Side-chain swaps in a nanobody against a reverse transcriptase-like protein

Our target is a reverse transcriptase-like protein from an Actinomycetes bacterium, possibly a single domain of it: MTDESTEDRTELKKGLYLLKIDGGKKASAAGDRALGAYGFVLSDPTGKGMPDGQQGKLLEQPVGDPHSAEYEGLLAGLEFARQRDIQYIAVFSDSRTLVNQVNLLWKSSNHLTEYCSRASDAFAGFKGWQVSWIPRKWNDQADGEVRRAFQDAAGPAEVEHAD

Our starting nanobody, numbered sequentially along its chain, is: QVQLVESGGGLVQPGRSLRLSCAASGYTDSGYYMAWYRQAPGKQRELVASITSNGFTIYADSVKGRFTISRDNGKNTVYLQMNSLKPEDTAVYYCNVALSDYWGQGTQVTVSS

Every structure and outcome here is a computational prediction about the binding interface, not a measurement.

Variant 1. We begin with Ser30Tyr in the nanobody's CDR1 and Phe56His in CDR2. Ser30 has no steady contact, while Phe56 rests against target Asn103. If both swaps are made, binding is likely to be better, and this becomes the parent sequence we build on. His56 packs against target Trp129, and its backbone hydrogen-bonds to target Gln130. Tyr30 makes no steady contact, so position 56 is the likelier contributor.

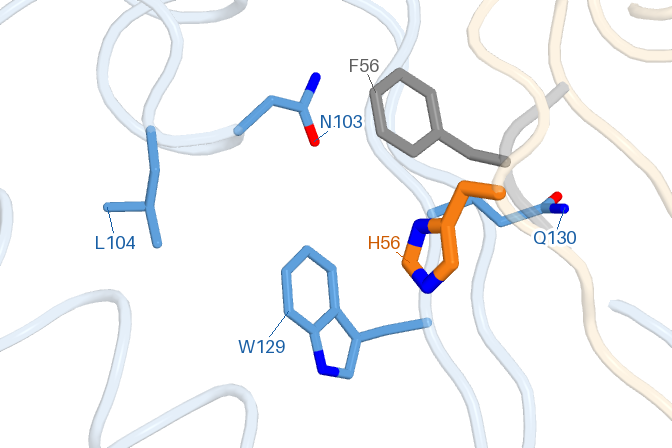
Phe56His near target Asn103, Trp129 and Gln130, with the old side chain gray, the new one orange and target residues blue. Dashes in these pictures mark polar contacts in a single prediction; only those that persist from model to model count as bonds in the text.

Variant 2. Next come Tyr27Phe and Tyr33Lys in CDR1. Tyr27 touches target Trp138, and Tyr33 lies on target Leu16, Leu18 and Phe92. This complex is predicted to bind far less tightly than the parent's. No reliable pose emerges. A charged lysine probably suits that hydrophobic patch poorly, although the swaps cannot be separated.

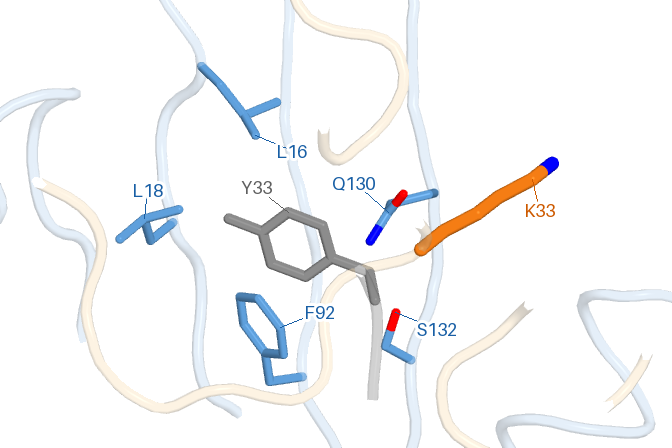
Tyr33Lys near target Leu16, Leu18 and Phe92.

Variant 3. In CDR2 we make Ser50Asp and Ile58Ala. Ser50 hydrogen-bonds to target Gln130, and Ile58 covers target Tyr88 and the strand from Gly128 to Gln130. Following these swaps, the modelled complex is less stable. The nanobody cannot be placed with confidence, perhaps because of the added charge, the lost hydrophobic bulk, or both.

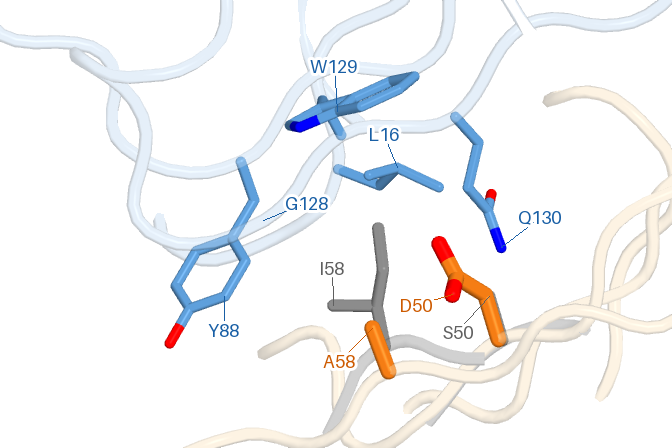
Ile58Ala and Ser50Asp laid onto the parent's pose, near target Tyr88, Trp129 and Gln130.

Variant 4. Now take Tyr33Phe and Ile51Val. Tyr33 sits on the target's hydrophobic patch, and Ile51 only grazes target Gln130. With both made, binding is likely to be comparable, so we keep the parent. Phe33 holds the same patch and adds target Ala90, while Val51 remains peripheral. The tyrosine hydroxyl seems dispensable at this stage.

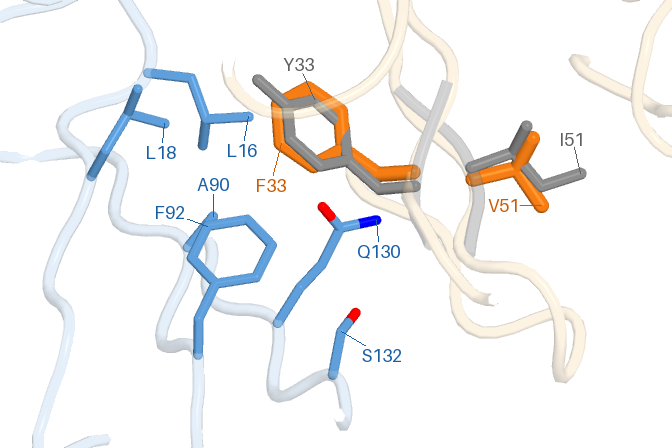
Tyr33Phe and Ile51Val near target Leu18, Ala90, Phe92 and Gln130.

Variant 5. Thr52Asn replaces a CDR2 residue that leans on target Gln130. The complex is predicted to bind more tightly, and we carry the swap forward. Asn52 hydrogen-bonds to target Ser132 and the backbone of target Val131. Its longer amide side chain apparently reaches polar partners on this strand that threonine misses.

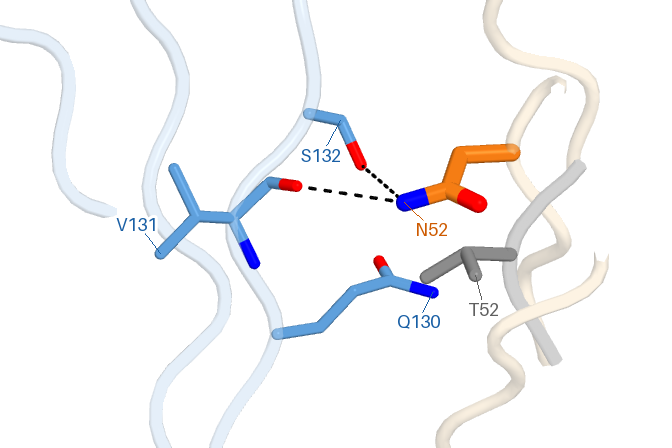
Thr52Asn beside target Gln130, Val131 and Ser132.

Variant 6. We pair Asp29Val in CDR1 with Leu99Ile in CDR3. Asp29 has no steady partner, and Leu99 packs against target Phe92. Following these swaps, the computed complex is less stable. Val29 reaches target Trp138, and Ile99 touches target Leu18 as well as Phe92, while the nanobody's His56 loses contact with target Asn103. The contacts do not clearly explain the decline.

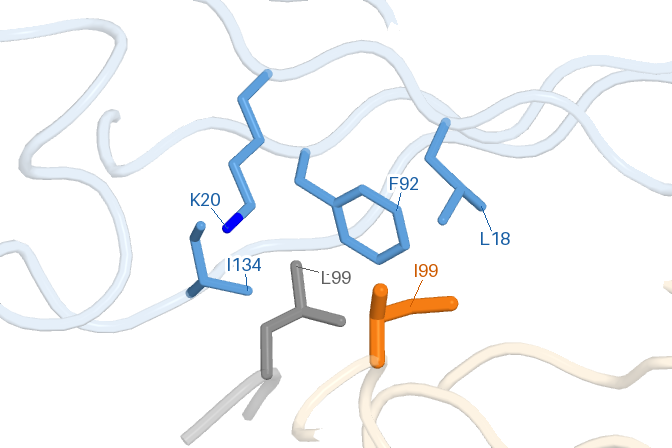
Leu99Ile near target Leu18 and Phe92.

Variant 7. Here the swaps are Tyr30Ser and Asn52Val. Tyr30 has no lasting contact, while Asn52 bonds to target Val131 and Ser132. If we make both, binding is likely to be poorer. Ser30 also finds no partner, and Val52 merely packs against target Gln130 and Ser132. The loss of asparagine's hydrogen bonds is the probable cause.

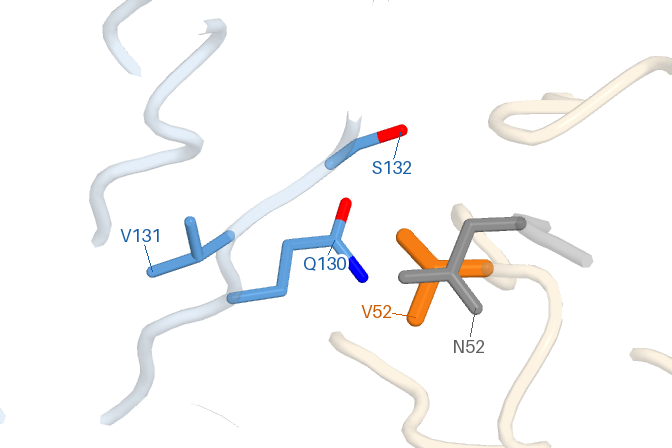
Asn52Val beside target Gln130, Val131 and Ser132.

Variant 8. Consider Ile58Thr with Leu99Gly. Ile58 lies along target Gly128 to Gln130, and Leu99 against target Phe92. This complex is expected to bind far less tightly than the parent's. It has no dependable pose. Both swaps remove hydrophobic surface, and either could be responsible.

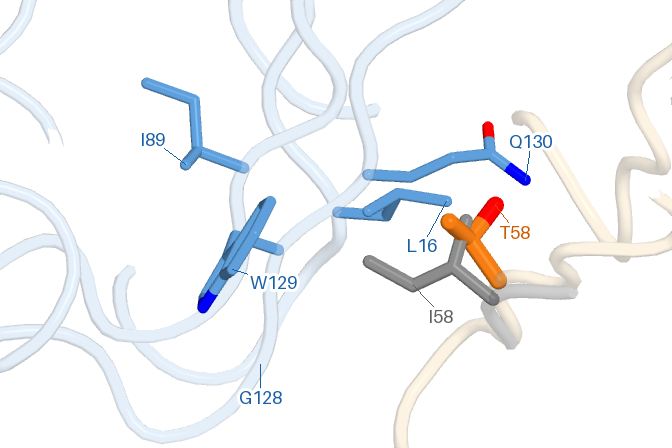
Ile58Thr laid onto the parent's pose, near target Gly128, Trp129 and Gln130.

Variant 9. We combine His56Lys with Ala98Tyr and Asp101Gln in CDR3. His56 touches target Asn103 and bonds through its backbone to target Gln130. Ala98 touches target Trp138, and Asp101 has no steady contact. Following these swaps, the predicted complex is far more stable, and all three enter the parent sequence. Tyr98 covers target Leu16, Leu18 and Phe92 and hydrogen-bonds to target Gln130. Lys56 keeps the backbone bond and packs on that same glutamine, while Gln101 meets target Thr46 and Gly47. The nanobody's Tyr33 now bonds to the backbone of target Trp133, its Leu99 reaches target Trp138, and its Asn52 lets go of target Val131. A ring filling the hydrophobic patch is an attractive explanation, but no swap is tested alone.

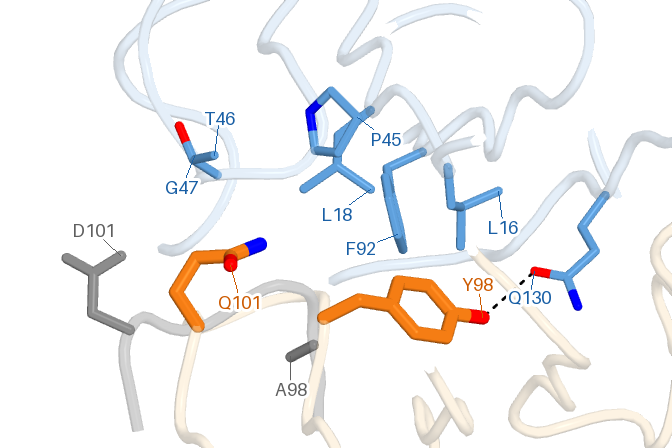
Ala98Tyr and Asp101Gln near target Leu16, Leu18, Thr46, Gly47, Phe92 and Gln130, with the earlier nanobody laid onto the new pose.

Variant 10. Asp29Phe changes a residue that now packs against target Trp138. With this swap, binding is likely to be far poorer. Phe29 finds no steady contact, and the pose shifts. Some new contacts form, but nanobody residues Tyr33, Leu47 and Asn52 lose their hydrogen bonds to target Trp133, Lys14 and Ser132, respectively. A hydrophobic residue here may disturb how CDR1 sits.

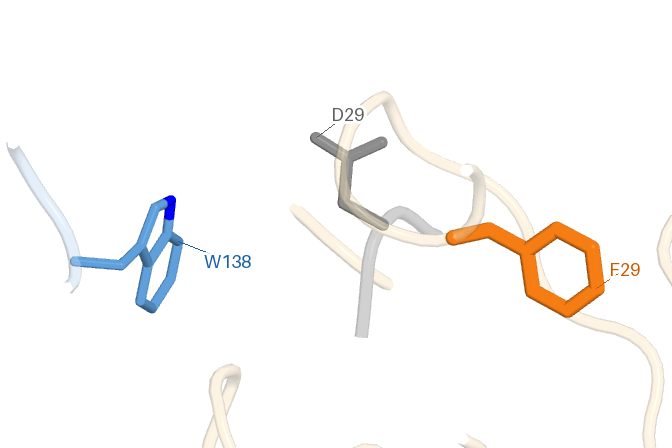
Asp29Phe near target Trp138.

Variant 11. Ser50Gln replaces the serine that hydrogen-bonds to target Gln130. The complex is predicted to bind far less tightly than the parent's. No convincing pose is found. Glutamine can also hydrogen-bond, so the likely problem is its size in a confined space.

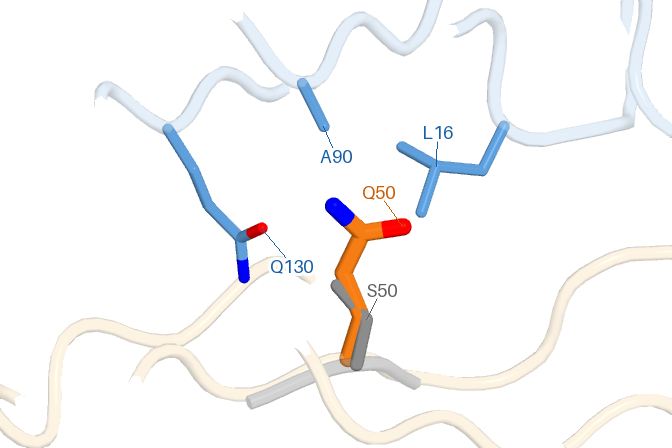
Ser50Gln laid onto the parent's pose, near target Leu16, Ala90 and Gln130.

Variant 12. Next are Ile58Asp and Leu99His. Ile58 covers target Tyr88 and the neighboring strand, while Leu99 touches target Phe92 and Trp138. Following these swaps, the modelled complex is far less stable. Its pose is unresolved. Polar groups plausibly make poor substitutes for aliphatic packing against these aromatic residues.

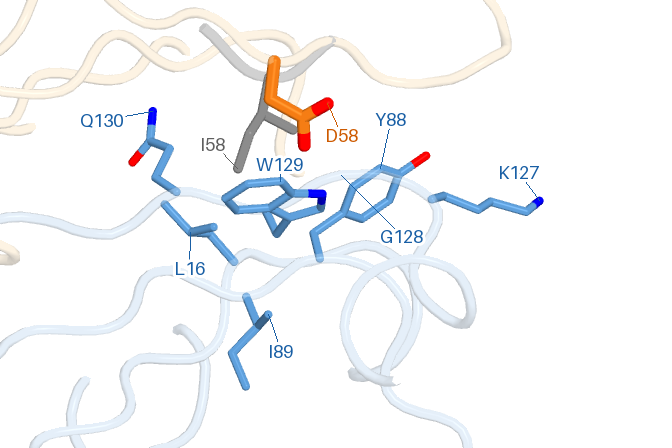
Ile58Asp laid onto the parent's pose, near target Tyr88, Gly128, Trp129 and Gln130.

Variant 13. Lys56Tyr changes a residue that both packs on target Gln130 and bonds to it through the backbone. If this swap is made, binding is likely to be far poorer. Tyr56 keeps the bond but loses the packing. A flexible chain may fit here better than a large ring, though that small contact change hardly explains so large a drop.

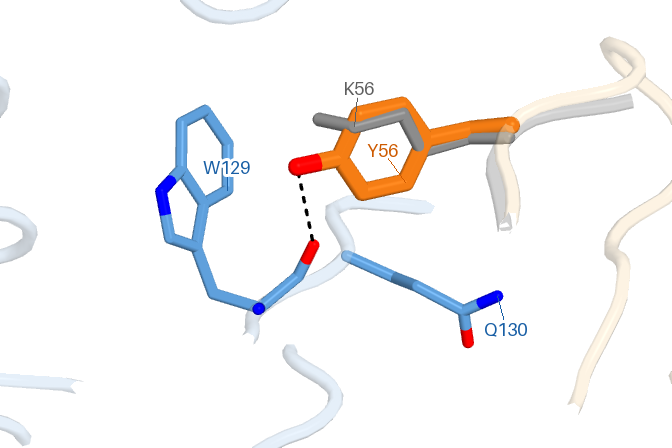
Lys56Tyr beside target Trp129 and Gln130.

Variant 14. We make Tyr33Trp and, in CDR2, Tyr59Asn. Tyr33 packs on target Phe92 and Ser132 and bonds to the backbone of target Trp133, while Tyr59 just brushes target Tyr88. This complex is expected to bind far less tightly. Trp33 keeps the packing but bonds to target Gln130 instead, and Asn59 has no steady contact. The pose shifts, bringing the nanobody's Tyr32 to target Arg96 but breaking framework hydrogen bonds to target Lys14 and Leu16. The larger ring may be pushing the nanobody out of register.

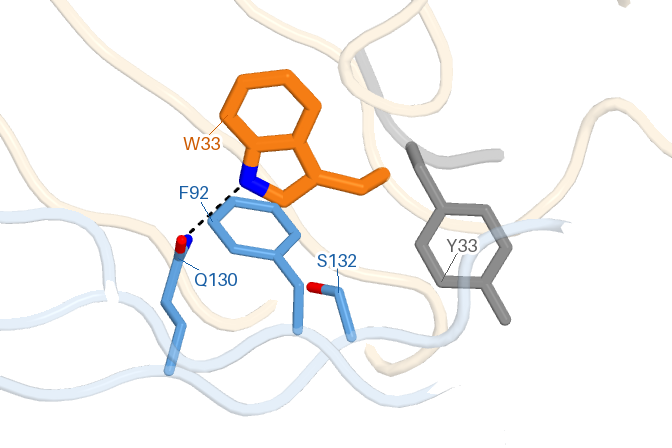
Tyr33Trp near target Phe92, Gln130 and Ser132, with the parent laid onto the new pose.

Variant 15. Lys56Ser and Ile58Ser alter the residues lying against target Gln130 and, for Ile58, target Tyr88, Gly128 and Trp129 too. Following these swaps, the computed complex is far less stable. The nanobody has no well-defined placement. Serines are probably too short to supply the packing. Every replacement of Ile58 so far has this uncertain pose, though always alongside another swap.

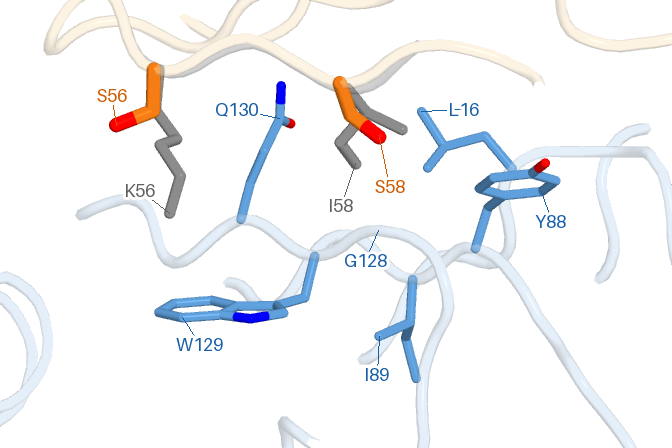
Ile58Ser and Lys56Ser laid onto the parent's pose, near target Tyr88, Trp129 and Gln130.

Variant 16. We combine Tyr27Gln, Tyr33Pro and Lys56Pro. Tyr27 now has no steady contact, Tyr33 engages target Phe92, Ser132 and Trp133, and Lys56 holds target Gln130. With these swaps, binding is likely to be poorer. Gln27 has no steady partner, and both prolines only skim the target. Proline offers neither a hydroxyl nor a backbone NH, so lost hydrogen bonds and packing are plausible causes.

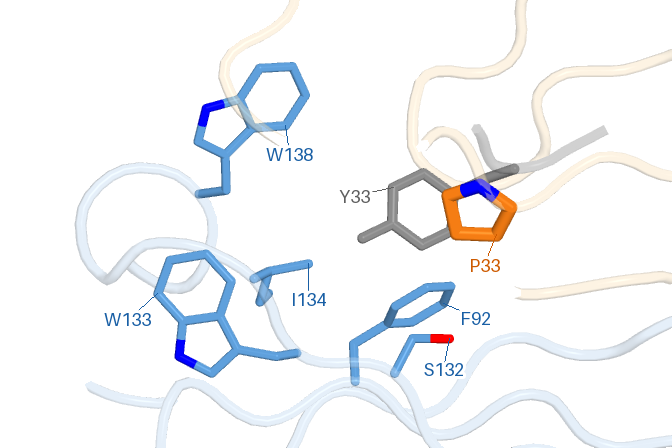
Tyr33Pro near target Phe92, Ser132 and Trp133.

The best design overall is variant 9, predicted to bind far better than the start, with a confidently modelled interface. It carries Ser30Tyr, Thr52Asn, Phe56Lys, Ala98Tyr and Asp101Gln: QVQLVESGGGLVQPGRSLRLSCAASGYTDYGYYMAWYRQAPGKQRELVASINSNGKTIYADSVKGRFTISRDNGKNTVYLQMNSLKPEDTAVYYCNVYLSQYWGQGTQVTVSS

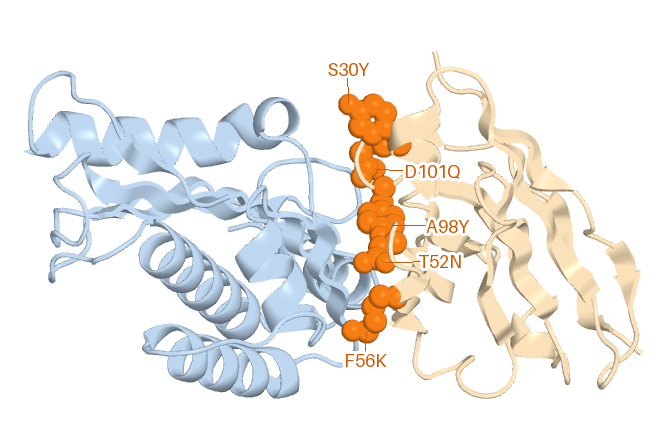
The whole final complex, with the target pale blue, the nanobody pale orange and side chains that differ from the start as orange spheres.

So what does this target want? The predictions favor aromatic and aliphatic cover for its hydrophobic surfaces: nanobody Tyr98 on target Leu16, Leu18 and Phe92, Leu99 on target Phe92 and Trp138, and Ile58 on target Tyr88 and Trp129. Along the target strand from Gln130 to Trp133, they favor well-sized polar partners: a small Ser50, an amide at Asn52, a flexible Lys56 and the ring and hydroxyl of Tyr33.

At the edges, the favored design rests Asp29 and Tyr30 on target Trp138, and Gln101 on target Thr46 and Gly47. Its framework residues Tyr37 and Leu47 hold target Lys14 to Leu16, and its Asp61 forms a salt bridge with target Lys127.

The predictions argue most directly against phenylalanine at nanobody position 29, glutamine at 50 and tyrosine at 56. From combined swaps, they also suggest avoiding small or polar residues at 58 and 99, and lysine, tryptophan or proline at 33.